# Shaping an antibody interface against a Henriciella DUF3489 protein

The target is a DUF3489 domain-containing protein from Henriciella, and the sequence used here may cover just one of its domains.

Target sequence: MIASVTRLKENPMAKVTKTQSKKKPFTKREQLIQLLGREKGVTVNEVSEALDWLPHTVRAALTRVRAGERKLEKLPPADGERCARYRLEKA

The site combines helical residues, including Gln31, Gln34, Leu35, Glu46, Glu49 and Ala50, with loop residues such as Pro25, Phe26, Arg38, Glu39, Lys40, Ala78, Asp79 and Glu81. Arg85 joins them from a strand.

The binder is an antibody Fv, with residues numbered sequentially along each chain.

Starting sequences: VH: QVQLQQSGPRLVRPSQTLSLTCAISGDSIYNPLFSWSWIRQSPSRGLEWLGRTRYGSSWNDDYAVSVKSRITVNPDTSRNQFTLQLNSVTPEDTALYYCARLPFFSFLNDSEQDYWGQGTLVTVSS VL: QSALTQPASVSGSPGQSITISCTGTSSYPLNSDFLSWYQQHPDKAPKVLLYEVSKRPSGVSSRFSGSKSGNTASLTISGLQAEDQADYHCSSRVSSKNYVFGGGTKLTVL

Modelled complex:
């Protein structure tokens, strides 16, 4: 199940391309980047629940992402929500 | 594309352990956006979520209260699979069993839709 | 007995509208963020019809709509068609750790 599966890259071009070939755990940063890649973004509380992080830890991690290569968008709360959502700008 | 392929025996005797396996292709069992769940369905009970395993900062398992004392859902990371173990089965455990990739978050889109296995009808009988 | 209450069956004629209810309990209150509806045809796995009470995934007809008032959610199917004959299930995540389903509703198109 080797390189041939990996070489079918054109078919498994899903938003989670690394998941097909990656057998090891994601790093904390990779997990956060995946969450921030969601179309509607994520709230601090959603990240906190998904990664078992304290909200303060989430906010600190977002600050580090904001200092990185891709722009971190802060979106207004969706209808019926109270919290801002965060999303990485499309690369 | 994501596919879930189930395998396991269709007949289990009372008091034994029901074991089923779900093989994942097109995604990694480590994907933190989803949980890896078992759901069963019978005419008398409808759809019944049994439990899940999920990778966050570590593996987290959650089980329905009704089966919590008898159930284990285990990841097999080397094979990108997960298993259901249900101990001490009775005829009430006869059902169509599904594995499923369910979103951990509140909303779905094309990349976050659930995928279900083909179903395995398990009969618990002498 | 299911954690969420649905009617066992509902029927309607082609072209009519029907509504299927889903009611939570104090132990399993409905959460709008995780309230979904599934359609299930015979011998097939359930397929998501609505999520977050009323949102439709790509490819789902606008004939399917949803709402929630208090602890009761409703799925409405307008302009009934023969292909709508199926089982319909509501689901919710009632805590950070648990998912639950309703008992299911068999829709018969007359």
């Amino acid at each position: 199940m080797i390189a041939s599966v990996t070489r079918l890259k054109e078919n498994p071009m899903a938003k989670v391309t690394k998941t097909q070939s990656k057998k090891k755990p994601f790093t904390k940063r990779e997990q956060l980047i995946q969450l921030l890649g969601r179309e509607k973004g994520v709230t601090v509380n959603e990240v906190s629940e998904a990664l078992d992080w304290l909200p303060h830890t989430v906010r600190a991690a977002l600050t580090r992402v904001r200092a990185g290569e891709r722009k971190l968008e802060k979106l207004p709360p969706a209808d019926g929500e109270r919290c801002a959502r965060y999303r990485l700008e499309k690369a | 594309q994501v596919q879930l392929q189930q395998s396991g025996p269709r007949l289990v005797r009372p008091s034994q352990t029901l074991s089923l396996t779900c093989a994942i292709s097109g995604d990694s069992i480590y994907n933190p956006l989803f949980s890896w769940s078992w759901i069963r369905q019978s005419p008398s009970r409808g759809l019944e979520w049994l439990g899940r395993t999920r990778y966050g900062s570590s593996w987290n398992d959650d089980y329905a209260v009704s089966v919590k004392s008898r159930i284990t859902v285990n990841p097999d990371t080397s094979r990108n699979q997960f298993t259901l173990q249900l101990n001490s089965v009775t005829p009430e455990d006869t059902a169509l069993y599904y594995c499923a990739r369910l979103p951990f978050f509140s909303f779905l889109n094309d990349s976050e839709q659930d995928y279900w296995g083909q179903g395995t009808l398990v009969t618990v009988s002498s | 007995q299911s954690a969420l209450t649905q009617p066992a069956s509902v029927s309607g004629s082609p072209g009519q509208s029907i509504t299927i209810s889903c009611t939570g309990t104090s132990s399993y209150p409905l959460n709008s963020d995780f309230l979904s509806w599934y359609q299930q045809h015979p011998d097939k796995a359930p397929k998501v019809l609505l999520y977050e009470v009323s949102k439709r995934p790509s490819g789902v007809s606008s004939r399917f709509s949803g709402s929630k008032s208090g602890n009761t959610a409703s799925l409405t199917i307008s302009g009934l068609q023969a292909e709508d004959q199926a089982d319909y299930h509501c689901s919710s995540r009632v805590s950070s750790k648990n998912y639950v389903f309703g008992g299911g509703t068999k829709l018969t198109v007359l």

Each candidate carries one substitution and is compared with the parent, the best design up to that point. All structures and outcomes below come from computation, so they are plausible predictions that no experiment has checked.

## The heavy-chain loops

The first candidate carries heavy-chain Phe107Gly, in CDR-H3. The starting antibody has no reliable placement on the target, so the phenylalanine has no assignable partners. Predicted affinity decreases, and the parent is kept. The placement remains uncertain and contacts cannot explain the result, although glycine both removes a side chain and tends to loosen a loop.

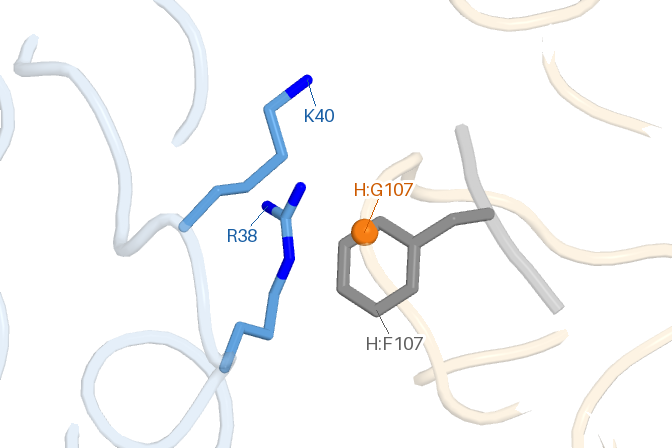
Heavy-chain Phe107Gly near target Arg38 and Lys40, with the old binder overlaid on the new pose, the old side chain gray, the new residue orange and target residues blue. These views use one predicted model apiece and draw its polar contacts as dashes; some don't hold up in repeat predictions, and the text doesn't count them.

Heavy-chain Ser57Met puts a longer, nonpolar side chain in CDR-H2, replacing a serine whose contacts are likewise unknown. The result is a decrease in predicted affinity, so serine stays. The model still offers no trustworthy interface from which to draw a reason.

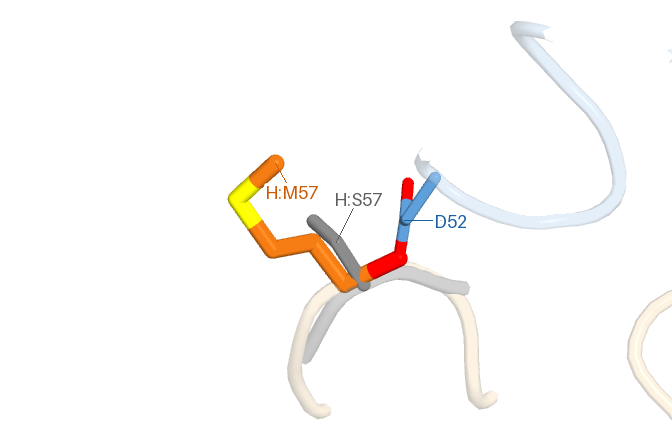
Heavy-chain Ser57Met near target Asp52, with the old binder overlaid on the new pose.

Heavy-chain Phe105Arg exchanges a CDR-H3 aromatic ring, also without defined partners, for a positive charge. Predicted affinity decreases, and the substitution is dropped. The position may prefer a nonpolar group, but this complex is too uncertain to show why.

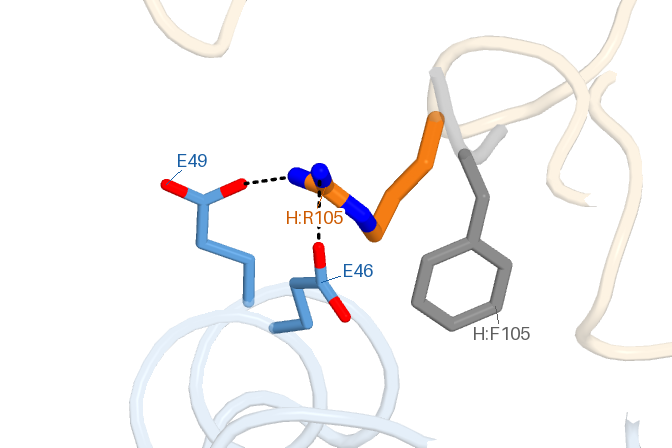
Heavy-chain Phe105Arg near target Glu46 and Glu49, with the binders superimposed.

In CDR-H2, heavy-chain Tyr55Trp enlarges an aromatic residue whose contacts are unresolved. Predicted affinity is essentially unchanged, and the parent stands. The larger ring leaves the antibody's orientation in doubt.

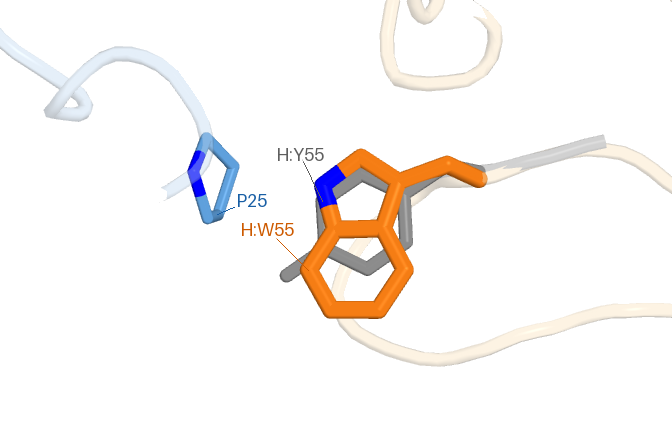
Heavy-chain Tyr55Trp near target Pro25, with the binders superimposed.

Heavy-chain Phe107Trp makes a similar enlargement in CDR-H3, again with no known contacts for the old ring. Predicted affinity holds about level, so phenylalanine is retained. No dependable binding mode emerges, and extra aromatic surface appears to offer little here.

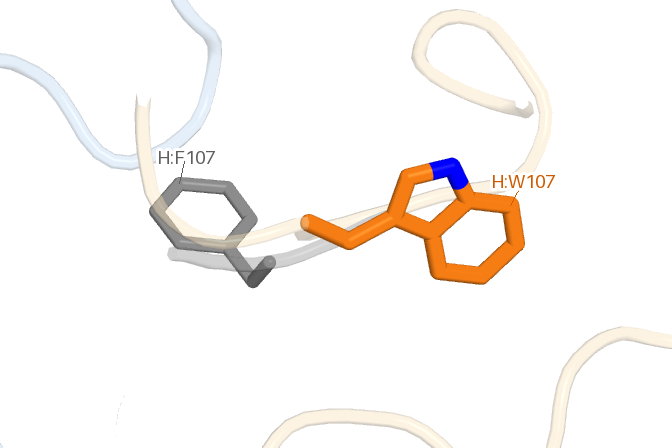
Heavy-chain Phe107Trp with the binders superimposed and no target residue near enough to draw.

Heavy-chain Pro32Val replaces a CDR-H1 proline, which has no assignable contacts, with a small branched residue. Predicted affinity increases greatly, and this candidate becomes the parent. The antibody now takes a defined position, with heavy-chain Val32 resting against target Gln34 and Leu35. Valine suits the nonpolar surface of a leucine, and it restores the backbone NH and some of the freedom that proline lacks. Better packing, a more suitable loop shape, or both could account for the gain.

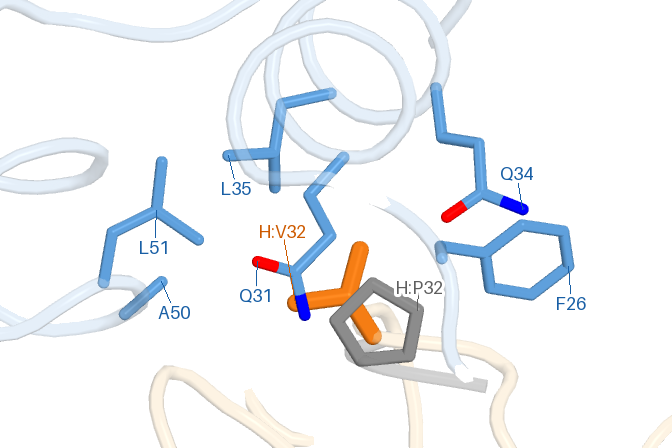
Heavy-chain Pro32Val with target Phe26, Gln31, Gln34, Leu35, Ala50 and Leu51.

## CDR-H3 and the surface around target Arg38

In this parent, heavy-chain Phe105 lies against target Leu35, Arg38, Glu46 and Ala50. Phe105Asn replaces its ring with a small polar amide. Predicted affinity decreases, leaving the parent in place.

The asparagine forms a hydrogen bond to target Glu49, but the ring's packing is gone and the antibody moves. Heavy-chain Ser106 loses its backbone hydrogen bond to target Arg38, and heavy-chain Phe107 leaves target Ala78 and Arg85. New contacts from heavy-chain Ser28 to target Phe26 and from heavy-chain Asn80 to target Ser21 apparently fail to compensate. Nonpolar packing at position 105 probably helps seat the loop.

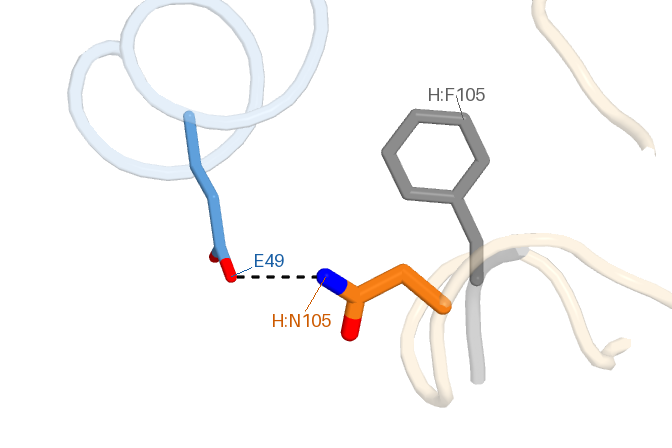
Heavy-chain Phe105Asn near target Glu49, with the binders superimposed.

Heavy-chain Glu112 forms a salt bridge with target Arg38. Glu112Asp keeps the charge and shortens the side chain by one methylene group. Predicted affinity decreases sharply, and glutamate is retained.

The salt bridge survives, but the antibody shifts. Heavy-chain Arg54 and Phe104 lose their packing against target Ala50, and heavy-chain Phe105 parts from target Glu46. A likely reading is that the shorter acid reaches Arg38 only by drawing other residues out of position. A conservative substitution can thus preserve its own contact at a cost elsewhere.

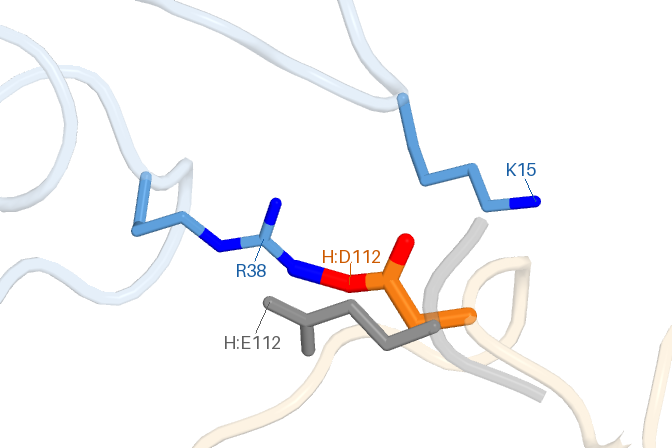
Heavy-chain Glu112Asp near target Lys15 and Arg38, with the binders superimposed.

Heavy-chain Phe107Lys alters a residue that touches target Lys40, Ala78 and Arg85 and hydrogen-bonds through its backbone to target Arg38. Predicted affinity increases, and the substitution joins Pro32Val in the parent.

The pose adjusts, yet lysine keeps those contacts while adding packing against target Glu81 and a hydrogen bond to the backbone of target Asp79. Its hydrocarbon stem plausibly stands in for the ring, while its charged tip suits the acidic loop.

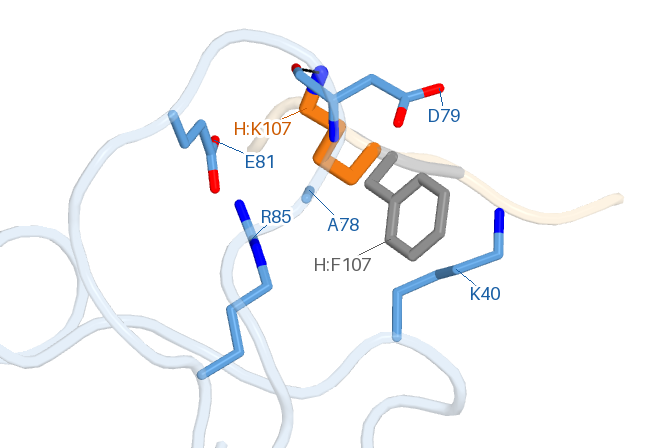
Heavy-chain Phe107Lys among target Lys40, Ala78, Asp79, Glu81 and Arg85, with the binders superimposed.

Heavy-chain Phe105Gly removes the side chain that covers target Leu35, Arg38, Glu46 and Ala50. This candidate shows a decrease in predicted affinity and is set aside. Glycine makes no persistent contact with the target. In the altered pose, heavy-chain Ser106 hydrogen-bonds to target Glu46 through both backbone and side chain, and heavy-chain Asn80 meets target Ser21. These additions seem insufficient to replace the lost nonpolar surface.

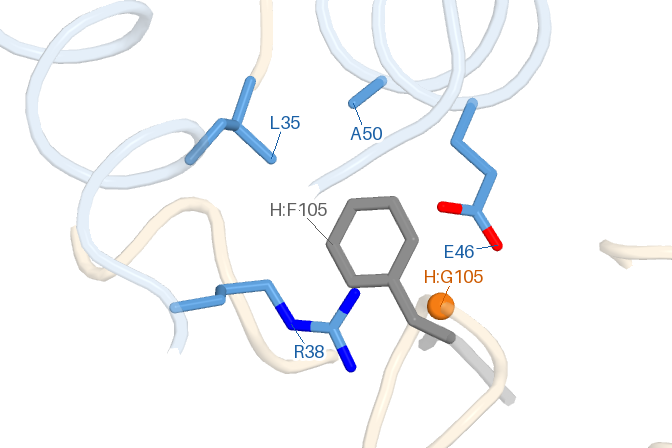
Heavy-chain Phe105Gly with target Leu35, Arg38, Glu46 and Ala50.

Heavy-chain Phe105Leu presents a branched aliphatic group in place of the ring on that same patch of target Leu35, Arg38, Glu46 and Ala50. Predicted affinity increases, and leucine is carried forward.

Leucine itself touches only target Arg38 and Glu46. As the antibody resettles, however, target Gln34 gains a hydrogen bond from heavy-chain Asn31 and packing from heavy-chain Leu33, while heavy-chain Ser106 hydrogen-bonds to target Glu46. Taken with arginine, asparagine and glycine, this suggests that position 105 needs nonpolar bulk, and that leucine supplies it while letting other residues fit more closely than phenylalanine does.

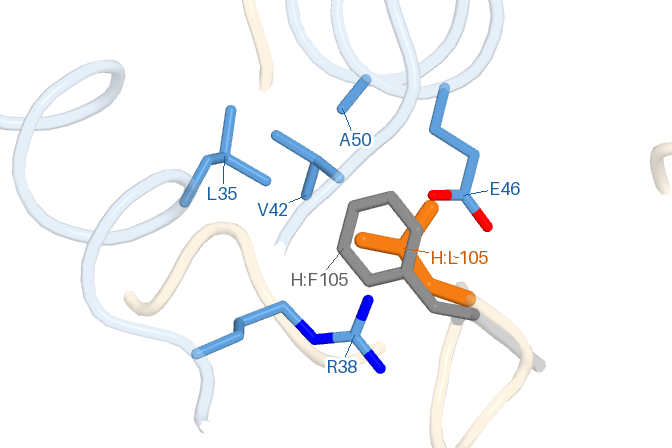
Heavy-chain Phe105Leu with target Leu35, Arg38, Val42, Glu46 and Ala50.

Heavy-chain Lys107Asp shortens the side chain and reverses its charge. The lysine contacts target Lys40, Ala78, Glu81 and Arg85, with hydrogen bonds to target Arg38 and Asp79. Predicted affinity decreases, so lysine stays.

Aspartate keeps only the contact with target Lys40. The antibody moves, separating heavy-chain Ser106 from target Glu46 and removing the packing of heavy-chain Asn109 against target Glu39. Light-chain Asp33 also moves away from the like-charged target Glu81, but any relief appears too small. Aspartate is probably too short for this surface and repelled by the acidic loop. A need for reach would also fit the earlier glycine and tryptophan results.

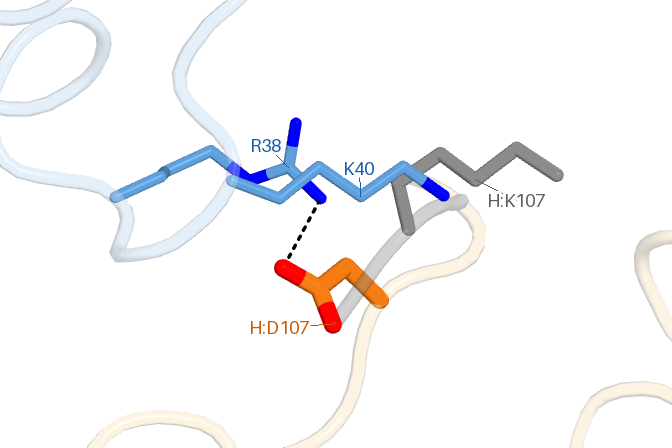
Heavy-chain Lys107Asp near target Arg38 and Lys40, with the binders superimposed.

## The surfaces at target Ala50 and Pro25

Heavy-chain Phe104Ile replaces a CDR-H3 ring that rests on target Glu49 and Ala50. Predicted affinity stays about the same, and the parent is kept. Isoleucine still meets Ala50, although a shift in pose removes packing between heavy-chain Leu33 and target Leu35, and between heavy-chain Asn109 and target Glu39. A nonpolar contact with Ala50 may be enough here, with no need for an aromatic ring.

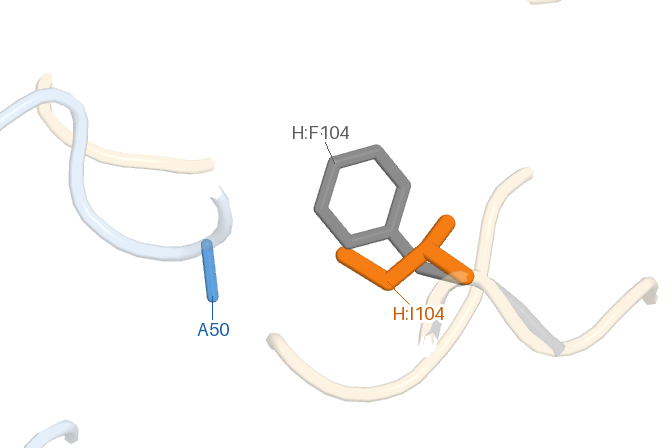
Heavy-chain Phe104Ile near target Ala50, with the binders superimposed.

From CDR-H2, heavy-chain Arg54 lies against target Ala50 and hydrogen-bonds to its backbone. Arg54Ile substitutes a shorter, nonpolar side chain. Predicted affinity decreases, and arginine remains.

Isoleucine only grazes Ala50, and its side chain cannot donate a hydrogen bond. Heavy-chain Asn31 and Leu33 lose target Gln34, and heavy-chain Asn109 loses its packing with target Glu39. Heavy-chain Ser106 gains hydrogen bonds to target Glu46, Glu81 and Arg85, but these seem not to replace the anchoring that arginine provides.

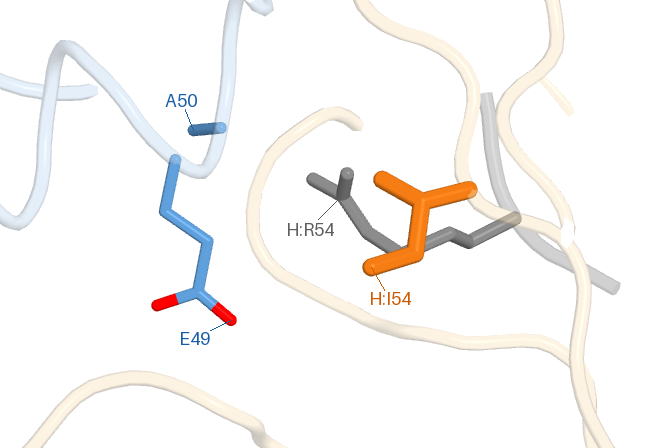
Heavy-chain Arg54Ile with target Glu49 and Ala50.

Heavy-chain Tyr55Asn puts a small amide in place of the neighbouring ring, which sits against target Pro25. There is no appreciable change in predicted affinity, and tyrosine is retained. Asparagine just brushes target Gln31. The pose changes, bringing heavy-chain Tyr30 against target Lys23, while heavy-chain Asn31 and Leu33 lose target Gln34 and heavy-chain Val32 loses target Gln31. The contacts do not clearly explain the even outcome, but the similar result with tryptophan suggests a tolerant position.

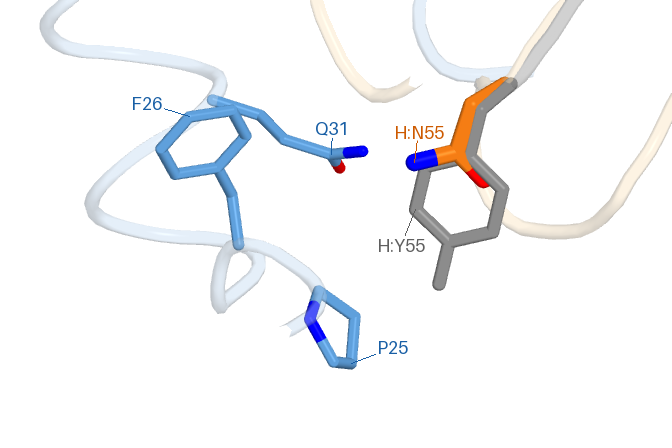
Heavy-chain Tyr55Asn with target Pro25, Phe26 and Gln31.

## The interface as a whole

The best design of the series carries heavy-chain Pro32Val, Phe105Leu and Phe107Lys. Its predicted affinity is far higher than that of the starting antibody, and its interface is modelled with confidence.

Final sequences: VH: QVQLQQSGPRLVRPSQTLSLTCAISGDSIYNVLFSWSWIRQSPSRGLEWLGRTRYGSSWNDDYAVSVKSRITVNPDTSRNQFTLQLNSVTPEDTALYYCARLPFLSKLNDSEQDYWGQGTLVTVSS VL: QSALTQPASVSGSPGQSITISCTGTSSYPLNSDFLSWYQQHPDKAPKVLLYEVSKRPSGVSSRFSGSKSGNTASLTISGLQAEDQADYHCSSRVSSKNYVFGGGTKLTVL

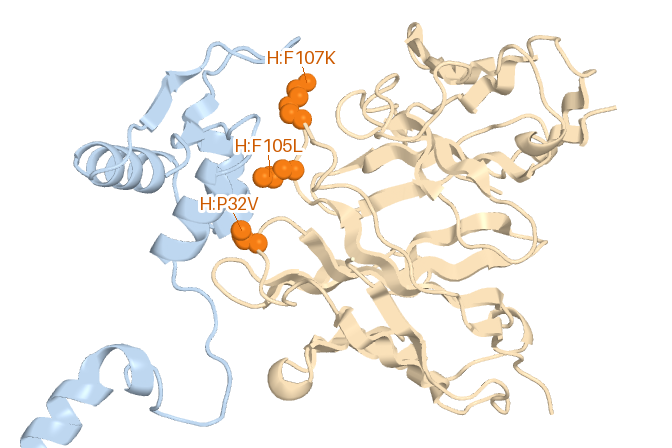
The final complex, with the target pale blue, the binder pale orange and the side chains that differ from the start shown as orange spheres.

Against this target, the predictions favor an interface carried by the heavy chain. In CDR-H1 they favor valine over proline at position 32, where it meets target Gln31, Gln34 and Leu35 with support from heavy-chain Asn31 and Leu33. In CDR-H2 they favor a long hydrogen-bond donor, Arg54, that reaches the backbone of target Ala50.

CDR-H3 gathers around target Arg38. Here the predictions favor a medium-sized nonpolar residue at heavy-chain position 105, a long positive side chain at 107 directed toward target Asp79 and Glu81, and the full length of glutamate at 112. The choices to avoid are glycine or the polar asparagine and arginine at 105, glycine or aspartate at 107, isoleucine at 54 and especially aspartate at 112.

Heavy-chain positions 55 and 104 appear more permissive. The light chain contributes only close approaches between like charges, its Asp33 near target Glu81 and its Lys55 near target Lys40, and the effect of substituting either remains untested.